Side-chain swaps in a minibinder against a DUF5655 domain-containing protein

The binder covered a surface made mostly of beta strands on the DUF5655 domain-containing protein from Candidatus Marsarchaeota. Aromatic and aliphatic side chains lay there alongside polar and charged ones, and nearby loops and one helix completed the site. The starting design, an 85-residue minibinder, met this surface mainly with its first two helices.

Target sequence, possibly one domain of the protein: MIHISKQMTVKGVQTRVYEYITNYLEKLGYEIVQKNEPFIVISRKKGQYLLNNASYELWLTIALAGESFVNVFLDYQLRKADEAKKSNNGHVMISNSNEILSEIEKQYEYLWTLLTKYYTD

Starting binder: MSIDFNQIYISASFLRSIINYYIEQIKKNPEKKEKYKKIIEQAKELLKPIIEEVEKNPDEYAKAVGPEDAKEELKDFKELLKELS

Here is the predicted structure of the unmutated complex.
């Protein structure tokens, strides 16, 4: 199981950063699973990743702490998909684990750019 | 099905980090102690039902974090609820 932690700092107010993140998760292809406002949001990337005839889902948990500078903690988890929930939704074919690590880095870069370059308090 | 025990571990670990962050902020800004204690109490209220779920299902939690670590992590989370009580 892949479990990757990332962290960034965002200038802003924690509740507004939280709202901004949750509003953009769906635009980034995530489905929100649970909100624990104003600290944690749990989400899952739509679609599945196919590796070695197994299906995986990408889960993203984001946690916030701070005031004028909000610490944003991210946990990316690749979870094996439930076989009873066979899905014909979009699949991303991957040939090795390095491709999934590269995809996680791209997903992090999207969020980093969103929060550091485009977010204004 | 909504949240599994891997997710419970991740959520509890983040709540611990949030609580510890604000405990350290009290040390740096003691004049803001009452404000930060309120935030810590909010995080504790989210942590309590997580601890209850772990206690109802200790074997499933042990599968998520490893059997040796499961006892130590649960103990840490319970002790954290007592901070600044």
């Amino acid at each position: 199981m892949i479990h990757i932690s990332k962290q960034m700092t965002v200038k802003g107010v924690q509740t507004r950063v939280y709202e901004y993140i949750t509003n953009y998760l769906e635009k980034l292809g995530y489905e929100i699973v649970q909100k624990n406002e104003p600290f944690i949001v749990i989400s899952r990337k739509k679609g599945q990743y196919l590796l070695n005839n197994a299906s995986y889902e990408l889960w993203l948990t984001i946690a916030l702490a701070g005031e004028s500078f909000v610490n944003v903690f991210l946990d990316y988890q690749l979870r094996k998909a439930d076989e009873a929930k066979k899905s014909n939704n979009g699949h991303v074919m991957i040939s090795n684990s390095n491709e999934i690590l590269s995809e996680i880095e791209k997903q992090y870069e999207y969020l980093w750019t969103l929060l550091t370059k485009y977010y204004t308090d | 099905m909504s949240i599994d025990f891997n997710q419970i571990y991740i959520s509890a670990s983040f709540l611990r980090s949030i609580i510890n962050y604000y405990i350290e902020q009290i040390k740096k800004n003691p004049e803001k102690k009452e404000k930060y204690k309120k935030i810590i109490e909010q995080a504790k209220e989210l942590l309590k039902p997580i601890i209850e779920e772990v206690e109802k299902n200790p074997d499933e939690y042990a599968k998520a974090v490893g059997p040796e670590d499961a006892k130590e992590e649960l103990k840490d989370f319970k002790e954290l609820l007592k901070e600044l009580s």

The structures and outcomes here all came from computational prediction, not from an assay. Each candidate was made from, and compared with, the best design so far, called the template.

1. F14W+Y22F+Y36T was predicted to destabilize the complex severely. In the template, binder Phe14 lay against target Thr61, Ala63, Phe73 and Asp75, binder Tyr22 hydrogen-bonded to target Gln14 and the Gly66 backbone, and binder Tyr36 touched target Glu67. The swaps enlarged the first ring, took the hydroxyl off the second and removed the third. The candidate could not be placed reliably on the target, and no one swap could be blamed.

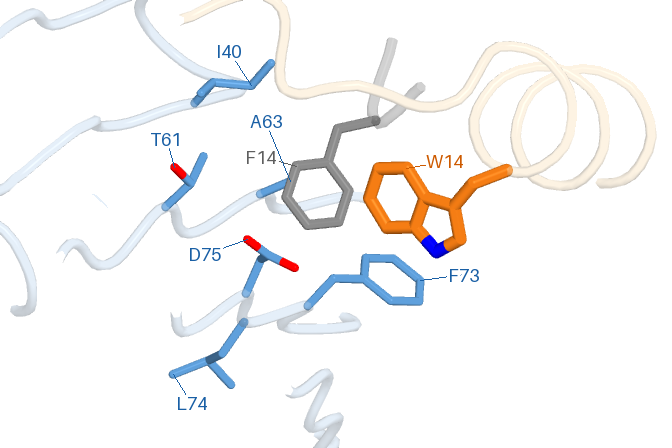
F14W overlaid on the template's pose near target Thr61, Ala63, Phe73 and Asp75, with the old side chain gray, the new one orange and target residues blue. Dashes in these pictures mark polar contacts in a single prediction; the discussion ignores those that don't recur across predictions.

2. L46Q was predicted to stabilize the complex greatly, and this candidate became the template. Leu46, on binder helix 2, had rested against target Asn36 and Phe39. Glutamine kept both contacts and added a hydrogen bond to the backbone of target Glu37. It probably suited this spot because its methylenes could still pack while its amide reached a polar group that leucine could not satisfy.

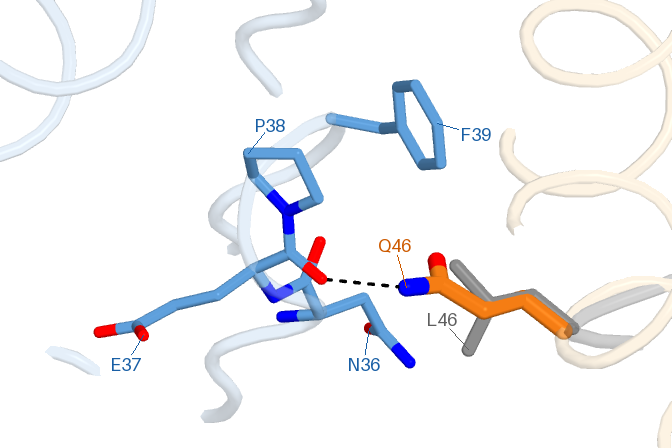
L46Q beside target Asn36, Glu37, Pro38 and Phe39.

3. I18V+Y21N+Y36H was expected to hurt badly. Binder Ile18 had contacted target Phe39, binder Tyr21 had covered target Ala65 and Gly66, and binder Tyr36 had both touched and hydrogen-bonded to target Glu67. All three replacements were smaller, so lost packing was a plausible cause, but there was no dependable bound structure to confirm it.

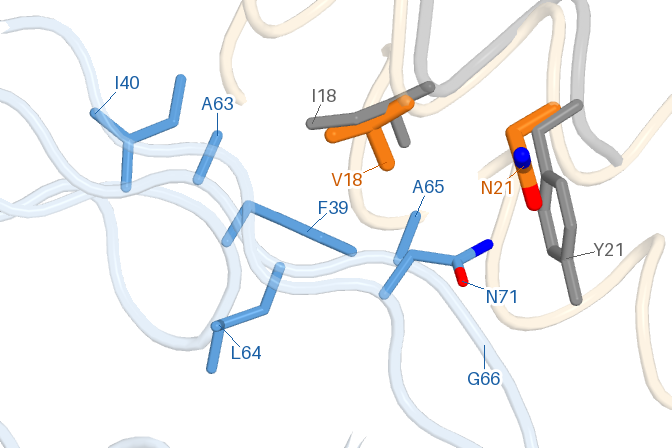
I18V and Y21N with target Phe39, Ile40, Ala65 and Gly66.

4. Q7W+I10K+Q46H was also predicted to be strongly destabilizing. On binder helix 1, Gln7 had hydrogen-bonded to target Thr61 and Arg79, while Ile10 sat against target Thr61 and Asp75. Tryptophan cannot reproduce an amide's paired donor and acceptor, lysine put a charge at a packing position, and histidine may have missed the backbone bond made by binder Gln46. These remained guesses, as the binding mode was unresolved.

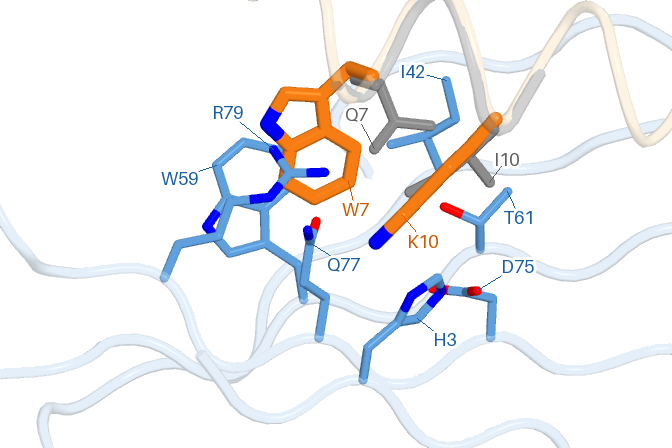
Q7W and I10K overlaid on the template's pose, near target Ile42, Thr61, Asp75 and Arg79.

5. D4Q+N6Q+A43W was expected to hurt a great deal. Binder Asp4 lost its salt bridge to target Arg79, and position 6 lost a glancing contact with target Gln77. Where the small binder Ala43 had fitted against target Phe39, tryptophan met target Ile40, Ala63, Leu64 and Ala65, with the binder sitting differently. The indole may have been too large for the original arrangement.

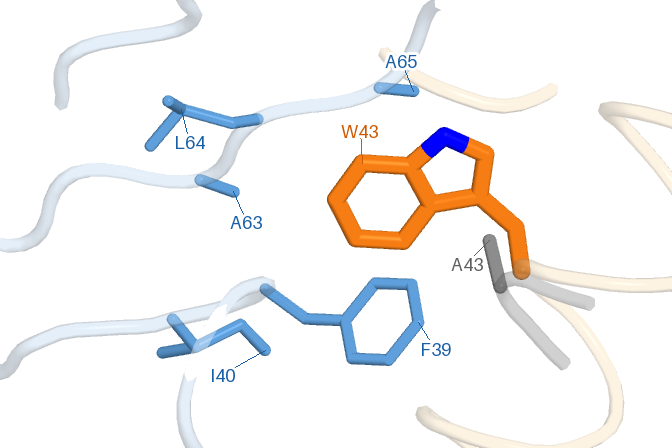
A43W with target Phe39, Ile40, Ala63, Leu64 and Ala65, the old binder overlaid on the new pose.

6. F14K+K44R+I51V left predicted stability about the same, so the template stayed. Binder Lys14 gave up the ring's contacts with target Thr61 and Phe73, kept those with Ala63 and Asp75, and formed a salt bridge to Asp75. The charge pair may have compensated for the lost packing. Binder positions 44 and 51 had no lasting target contact before or after.

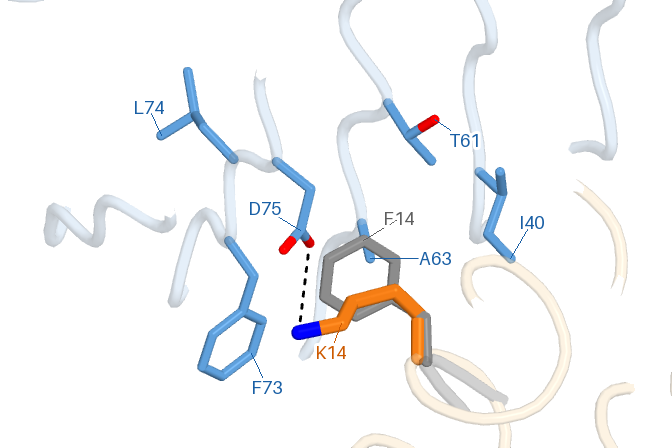
F14K among target Thr61, Ala63, Phe73 and Asp75.

7. S11T+L15F+Q42K was expected to help, and all three swaps were carried forward. Binder Thr11 settled against target Ile40, which serine had only grazed. Binder Phe15 kept leucine's contacts with target Phe39 and Ile40 and reached Asn36, while binder Lys42 touched target Pro38 as well as Phe39. Binder Ile18 also picked up target Ile40. Fuller coverage of this hydrophobic patch probably explained the gain, though no swap was tested alone.

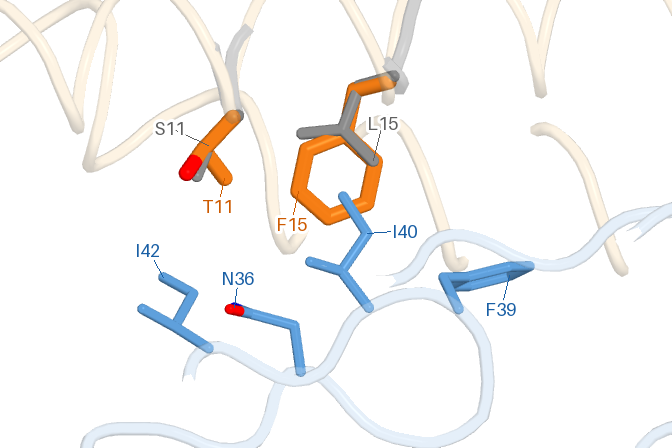
L15F and S11T with target Asn36, Phe39, Ile40 and Ile42.

8. A large destabilization was predicted for I10K+Y21N+Y36H. It replaced the binder isoleucine lying against target Thr61 and Asp75, along with two tyrosines that had engaged the target from Ala65 to Glu67. No trustworthy placement emerged. Each swap had already appeared in a poorly faring candidate, but always in company, so their separate costs stayed unknown.

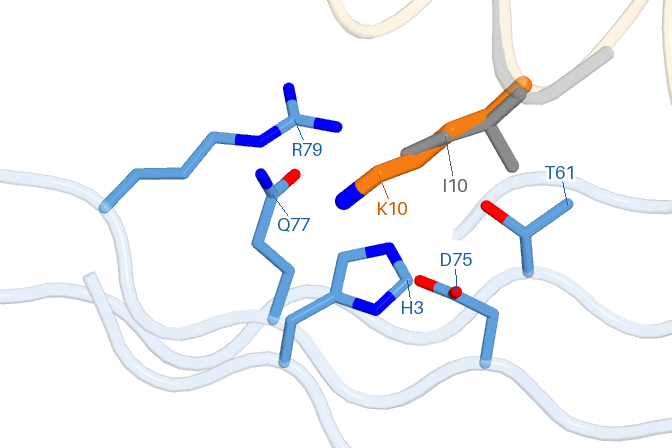
I10K overlaid on the template's pose, near target Thr61, Asp75, Gln77 and Arg79.

9. Q7G+F14G+Q25M was expected to hurt. Binder Gly7 lost the hydrogen bonds to target Thr61 and Arg79, and binder Gly14 only brushed target Ile40 and Ala63. Position 25 stayed out of contact. Binder Asn6 and Ile10 found target Trp59, and Asn6 bonded to target Arg79, but the binder's Asp4 salt bridge and Tyr22 bond to target Gln14 disappeared. Besides removing packing surface, two glycines may have loosened helix 1.

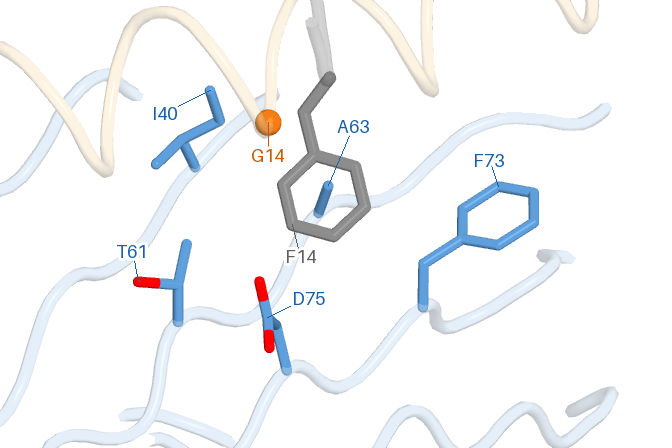
F14G with target Ile40, Thr61, Ala63, Phe73 and Asp75.

10. Q7M+F14W+Q46R was predicted to destabilize the complex. Binder Met7 touched target Val33 and Ile42 but made neither of glutamine's hydrogen bonds. Binder Trp14 kept target Ile40, Ala63 and Phe73 while losing Thr61 and Asp75. Binder Arg46 still bonded to the target Glu37 backbone but no longer lay against Asn36 and Phe39. New hydrogen bonds from binder Thr11 and Tyr21 to target Gln34 and Asn71, respectively, apparently did not make up the difference.

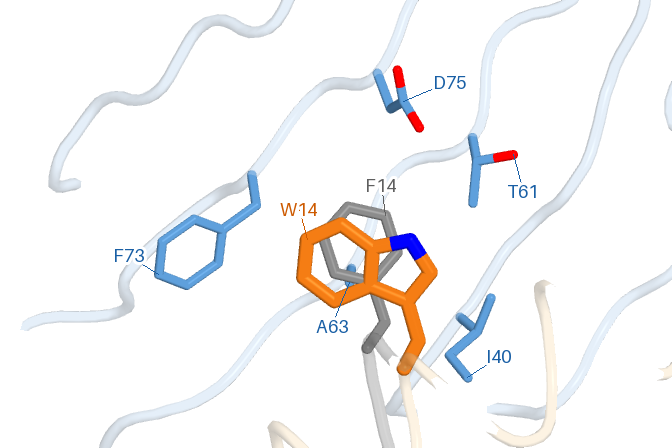
F14W among target Ile40, Thr61, Ala63, Phe73 and Asp75.

11. F14M+F15L+I18R was expected to hurt severely. The swaps removed two rings from binder helix 1 and put arginine where Ile18 had met target Phe39 and Ile40. Burying a charge against those nonpolar side chains would probably be costly, although with three changes and an uncertain binding mode the cause could not be isolated.

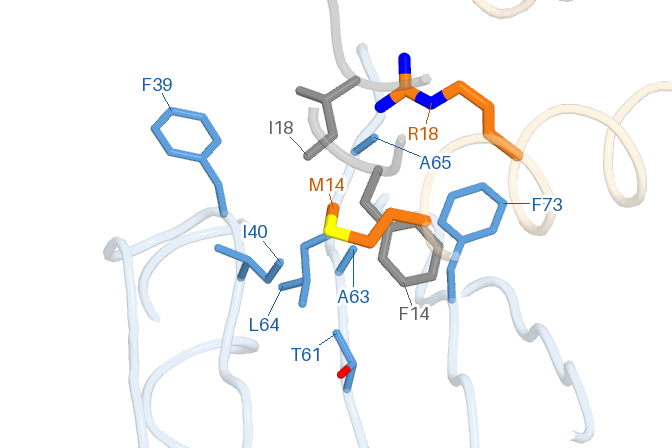
F14M and I18R with target Phe39, Ile40, Ala63 and Phe73.

12. N6F was predicted to make no real difference and was not kept. In this template, binder Asn6 had no consistent partner, whereas phenylalanine reached target Met1, His3 and Gln77. The added contacts did not explain the flat result, though a ring at the rim of an interface may stay too exposed to contribute much.

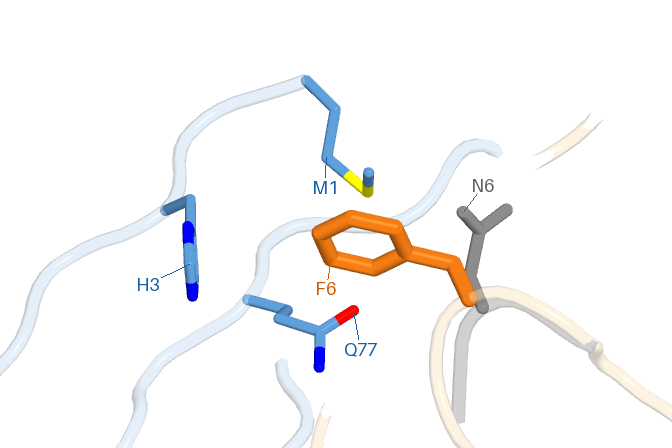
N6F beside target Met1, His3 and Gln77.

13. I10V+I39M+Q46N came out as destabilizing in the prediction. Binder Val10 still met target Thr61 and Asp75, and binder Met39 still met target Phe39. Binder Asn46, one methylene shorter than glutamine, hydrogen-bonded to target Asn36 but lost both the earlier packing and the Glu37 backbone bond. Shorter reach was a plausible cause, although binder Phe14 and Tyr36 also lost packing against target Ile40 and Glu67, respectively.

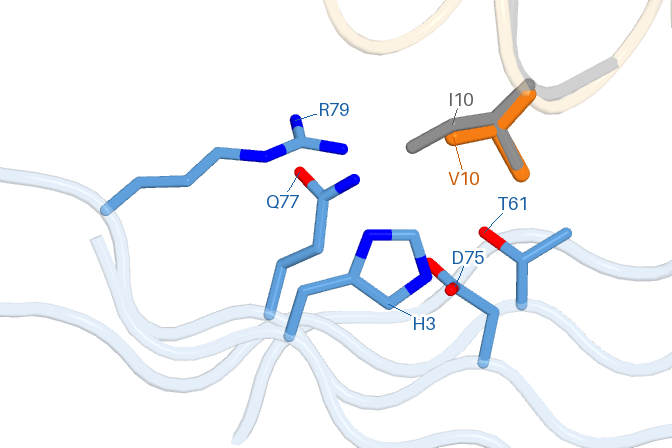
I10V near target Thr61, Asp75, Gln77 and Arg79.

14. I18T+K32E+K42Q was expected to do serious harm. Threonine brought a hydroxyl to the binder position facing target Phe39 and Ile40. Binder Lys32, in a loop, had formed a salt bridge with target Glu67, so glutamate there could have turned attraction into repulsion. Position 42 simply returned to its starting residue. The bound arrangement was too uncertain to show new contacts.

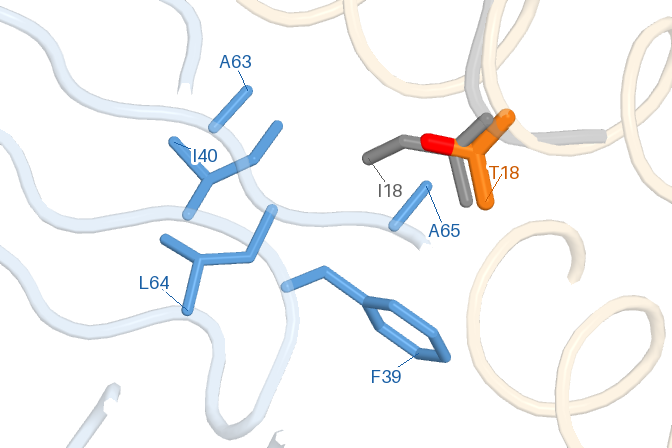
I18T overlaid on the template's pose, near target Phe39, Ile40 and Ala63.

15. E45G was expected neither to help nor to hurt, and the template was unchanged. This position on binder helix 2 held no persistent contact with the target as either residue. Glycine tends to weaken helices, but no such cost was apparent here.

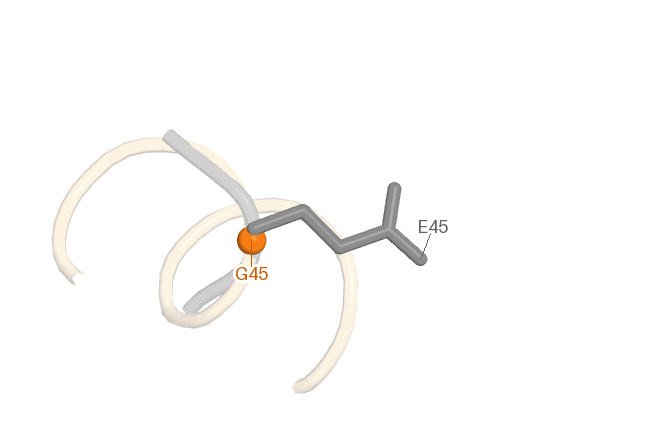
E45G on the binder, with no target residue close enough to draw.

16. Q7Y+K42Q+Q46L was predicted to destabilize the complex greatly. Two swaps undid earlier changes, removing the binder lysine that reached target Pro38 and the glutamine that bonded to the target Glu37 backbone. The third put a bulky ring where binder Gln7 had bonded to target Thr61 and Arg79. Losing polar anchors on both helices may have been why no credible placement was found.

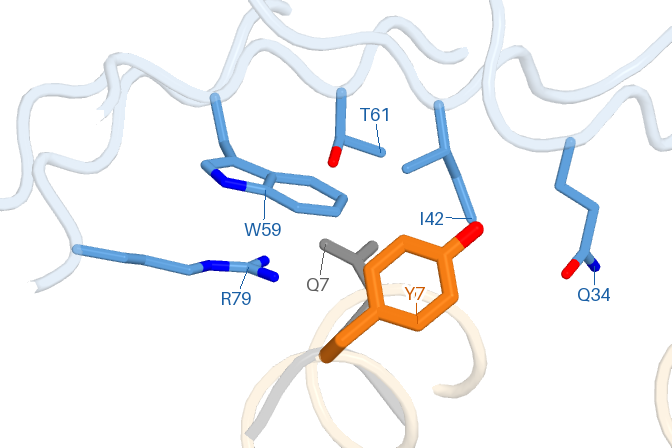
Q7Y overlaid on the template's pose, near target Ile42, Trp59, Thr61 and Arg79.

17. Y22V+I39Y+K42W was expected to hurt heavily. Valine could not supply the hydrogen bonds of binder Tyr22. Binder Ile39 and Lys42 had both lain against target Phe39, and two large aromatics there may have crowded it. The prediction gave no reliable complex in which to check either idea.

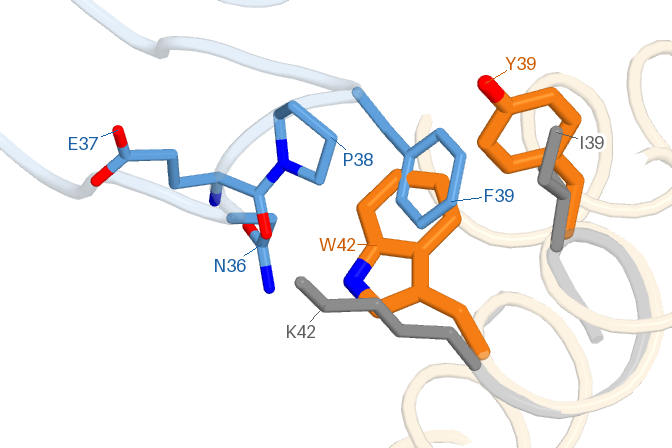
K42W and I39Y overlaid on the template's pose, beside target Asn36, Glu37, Pro38 and Phe39.

18. Y22M alone was predicted to destabilize the complex sharply. Binder Tyr22 had rested on target Ala65 while hydrogen-bonding to Gln14 and the Gly66 backbone. Methionine touched Ala65 and Gly66 but made neither bond. Contacts also shifted along helix 1, with binder Gln7 and Ile10 losing packing against target Arg79 and Asp75, respectively. The tyrosine's rigid ring and hydroxyl probably helped to position the whole helix.

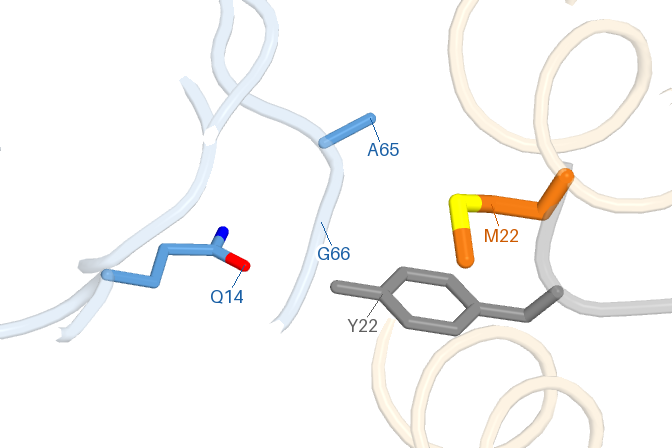
Y22M with target Gln14, Ala65 and Gly66.

19. M1H+I8L+E73N was predicted to stabilize the complex and was adopted. The swaps lay at the binder's N terminus, in helix 1 and in helix 4. None of these positions engaged the target consistently before or after, so their contacts did not explain the gain.

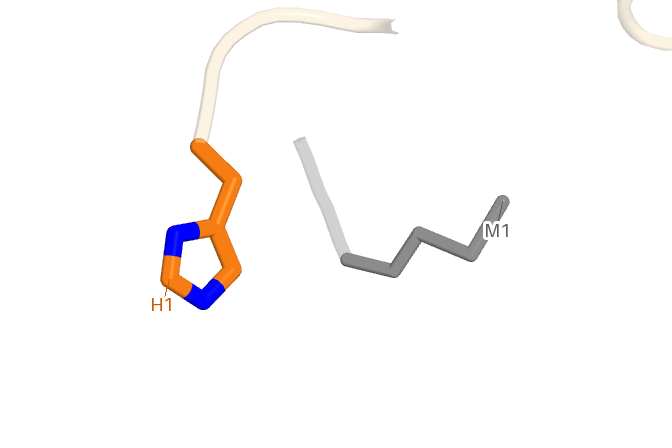
M1H with the old binder overlaid on the new pose and no target residue close enough to draw.

Candidate 19 was the best design overall, carrying M1H+I8L+S11T+L15F+Q42K+L46Q+E73N. Its interface was modelled with confidence, and its complex was predicted to be far more stable than the starting one.

Final binder: HSIDFNQLYITASFFRSIINYYIEQIKKNPEKKEKYKKIIEKAKEQLKPIIEEVEKNPDEYAKAVGPEDAKENLKDFKELLKELS

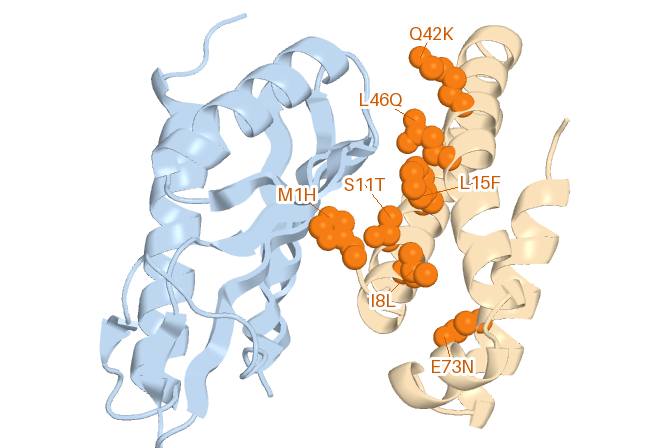
The whole final complex, with the target pale blue, the binder pale orange and side chains that differ from the start as orange spheres.

The predictions favored a binder that surrounded target Phe39 and Ile40 with close-fitting nonpolar surface, supplied by Thr11, Phe14, Phe15 and Ile18 on helix 1 and by Ile39, Ala43 and the long side chain of Lys42 on helix 2. The clearest evidence, from single swaps, was for two binder residues that both packed and hydrogen-bonded to target backbone: tyrosine at 22 and glutamine at 46. With less direct support, the predictions also favored keeping binder Asp4, Gln7 and Ile10 around target Arg79 and Thr61, binder Tyr21 over target Ala65 and Gly66, and binder Lys32, Lys35 and Tyr36 around target Glu67. Binder position 14 appeared to accept either phenylalanine or a lysine paired with target Asp75.

The change most clearly disfavored was giving up the hydrogen-bonding side chain at binder position 22. Judging only from combined swaps, the predictions also argued against replacing Gln7 or Gln46, putting glycine or tryptophan at 14, placing polar or charged residues at 18, shrinking the tyrosines at 21 and 36, reversing the charge at 32, and adding large aromatics at 39, 42 or 43.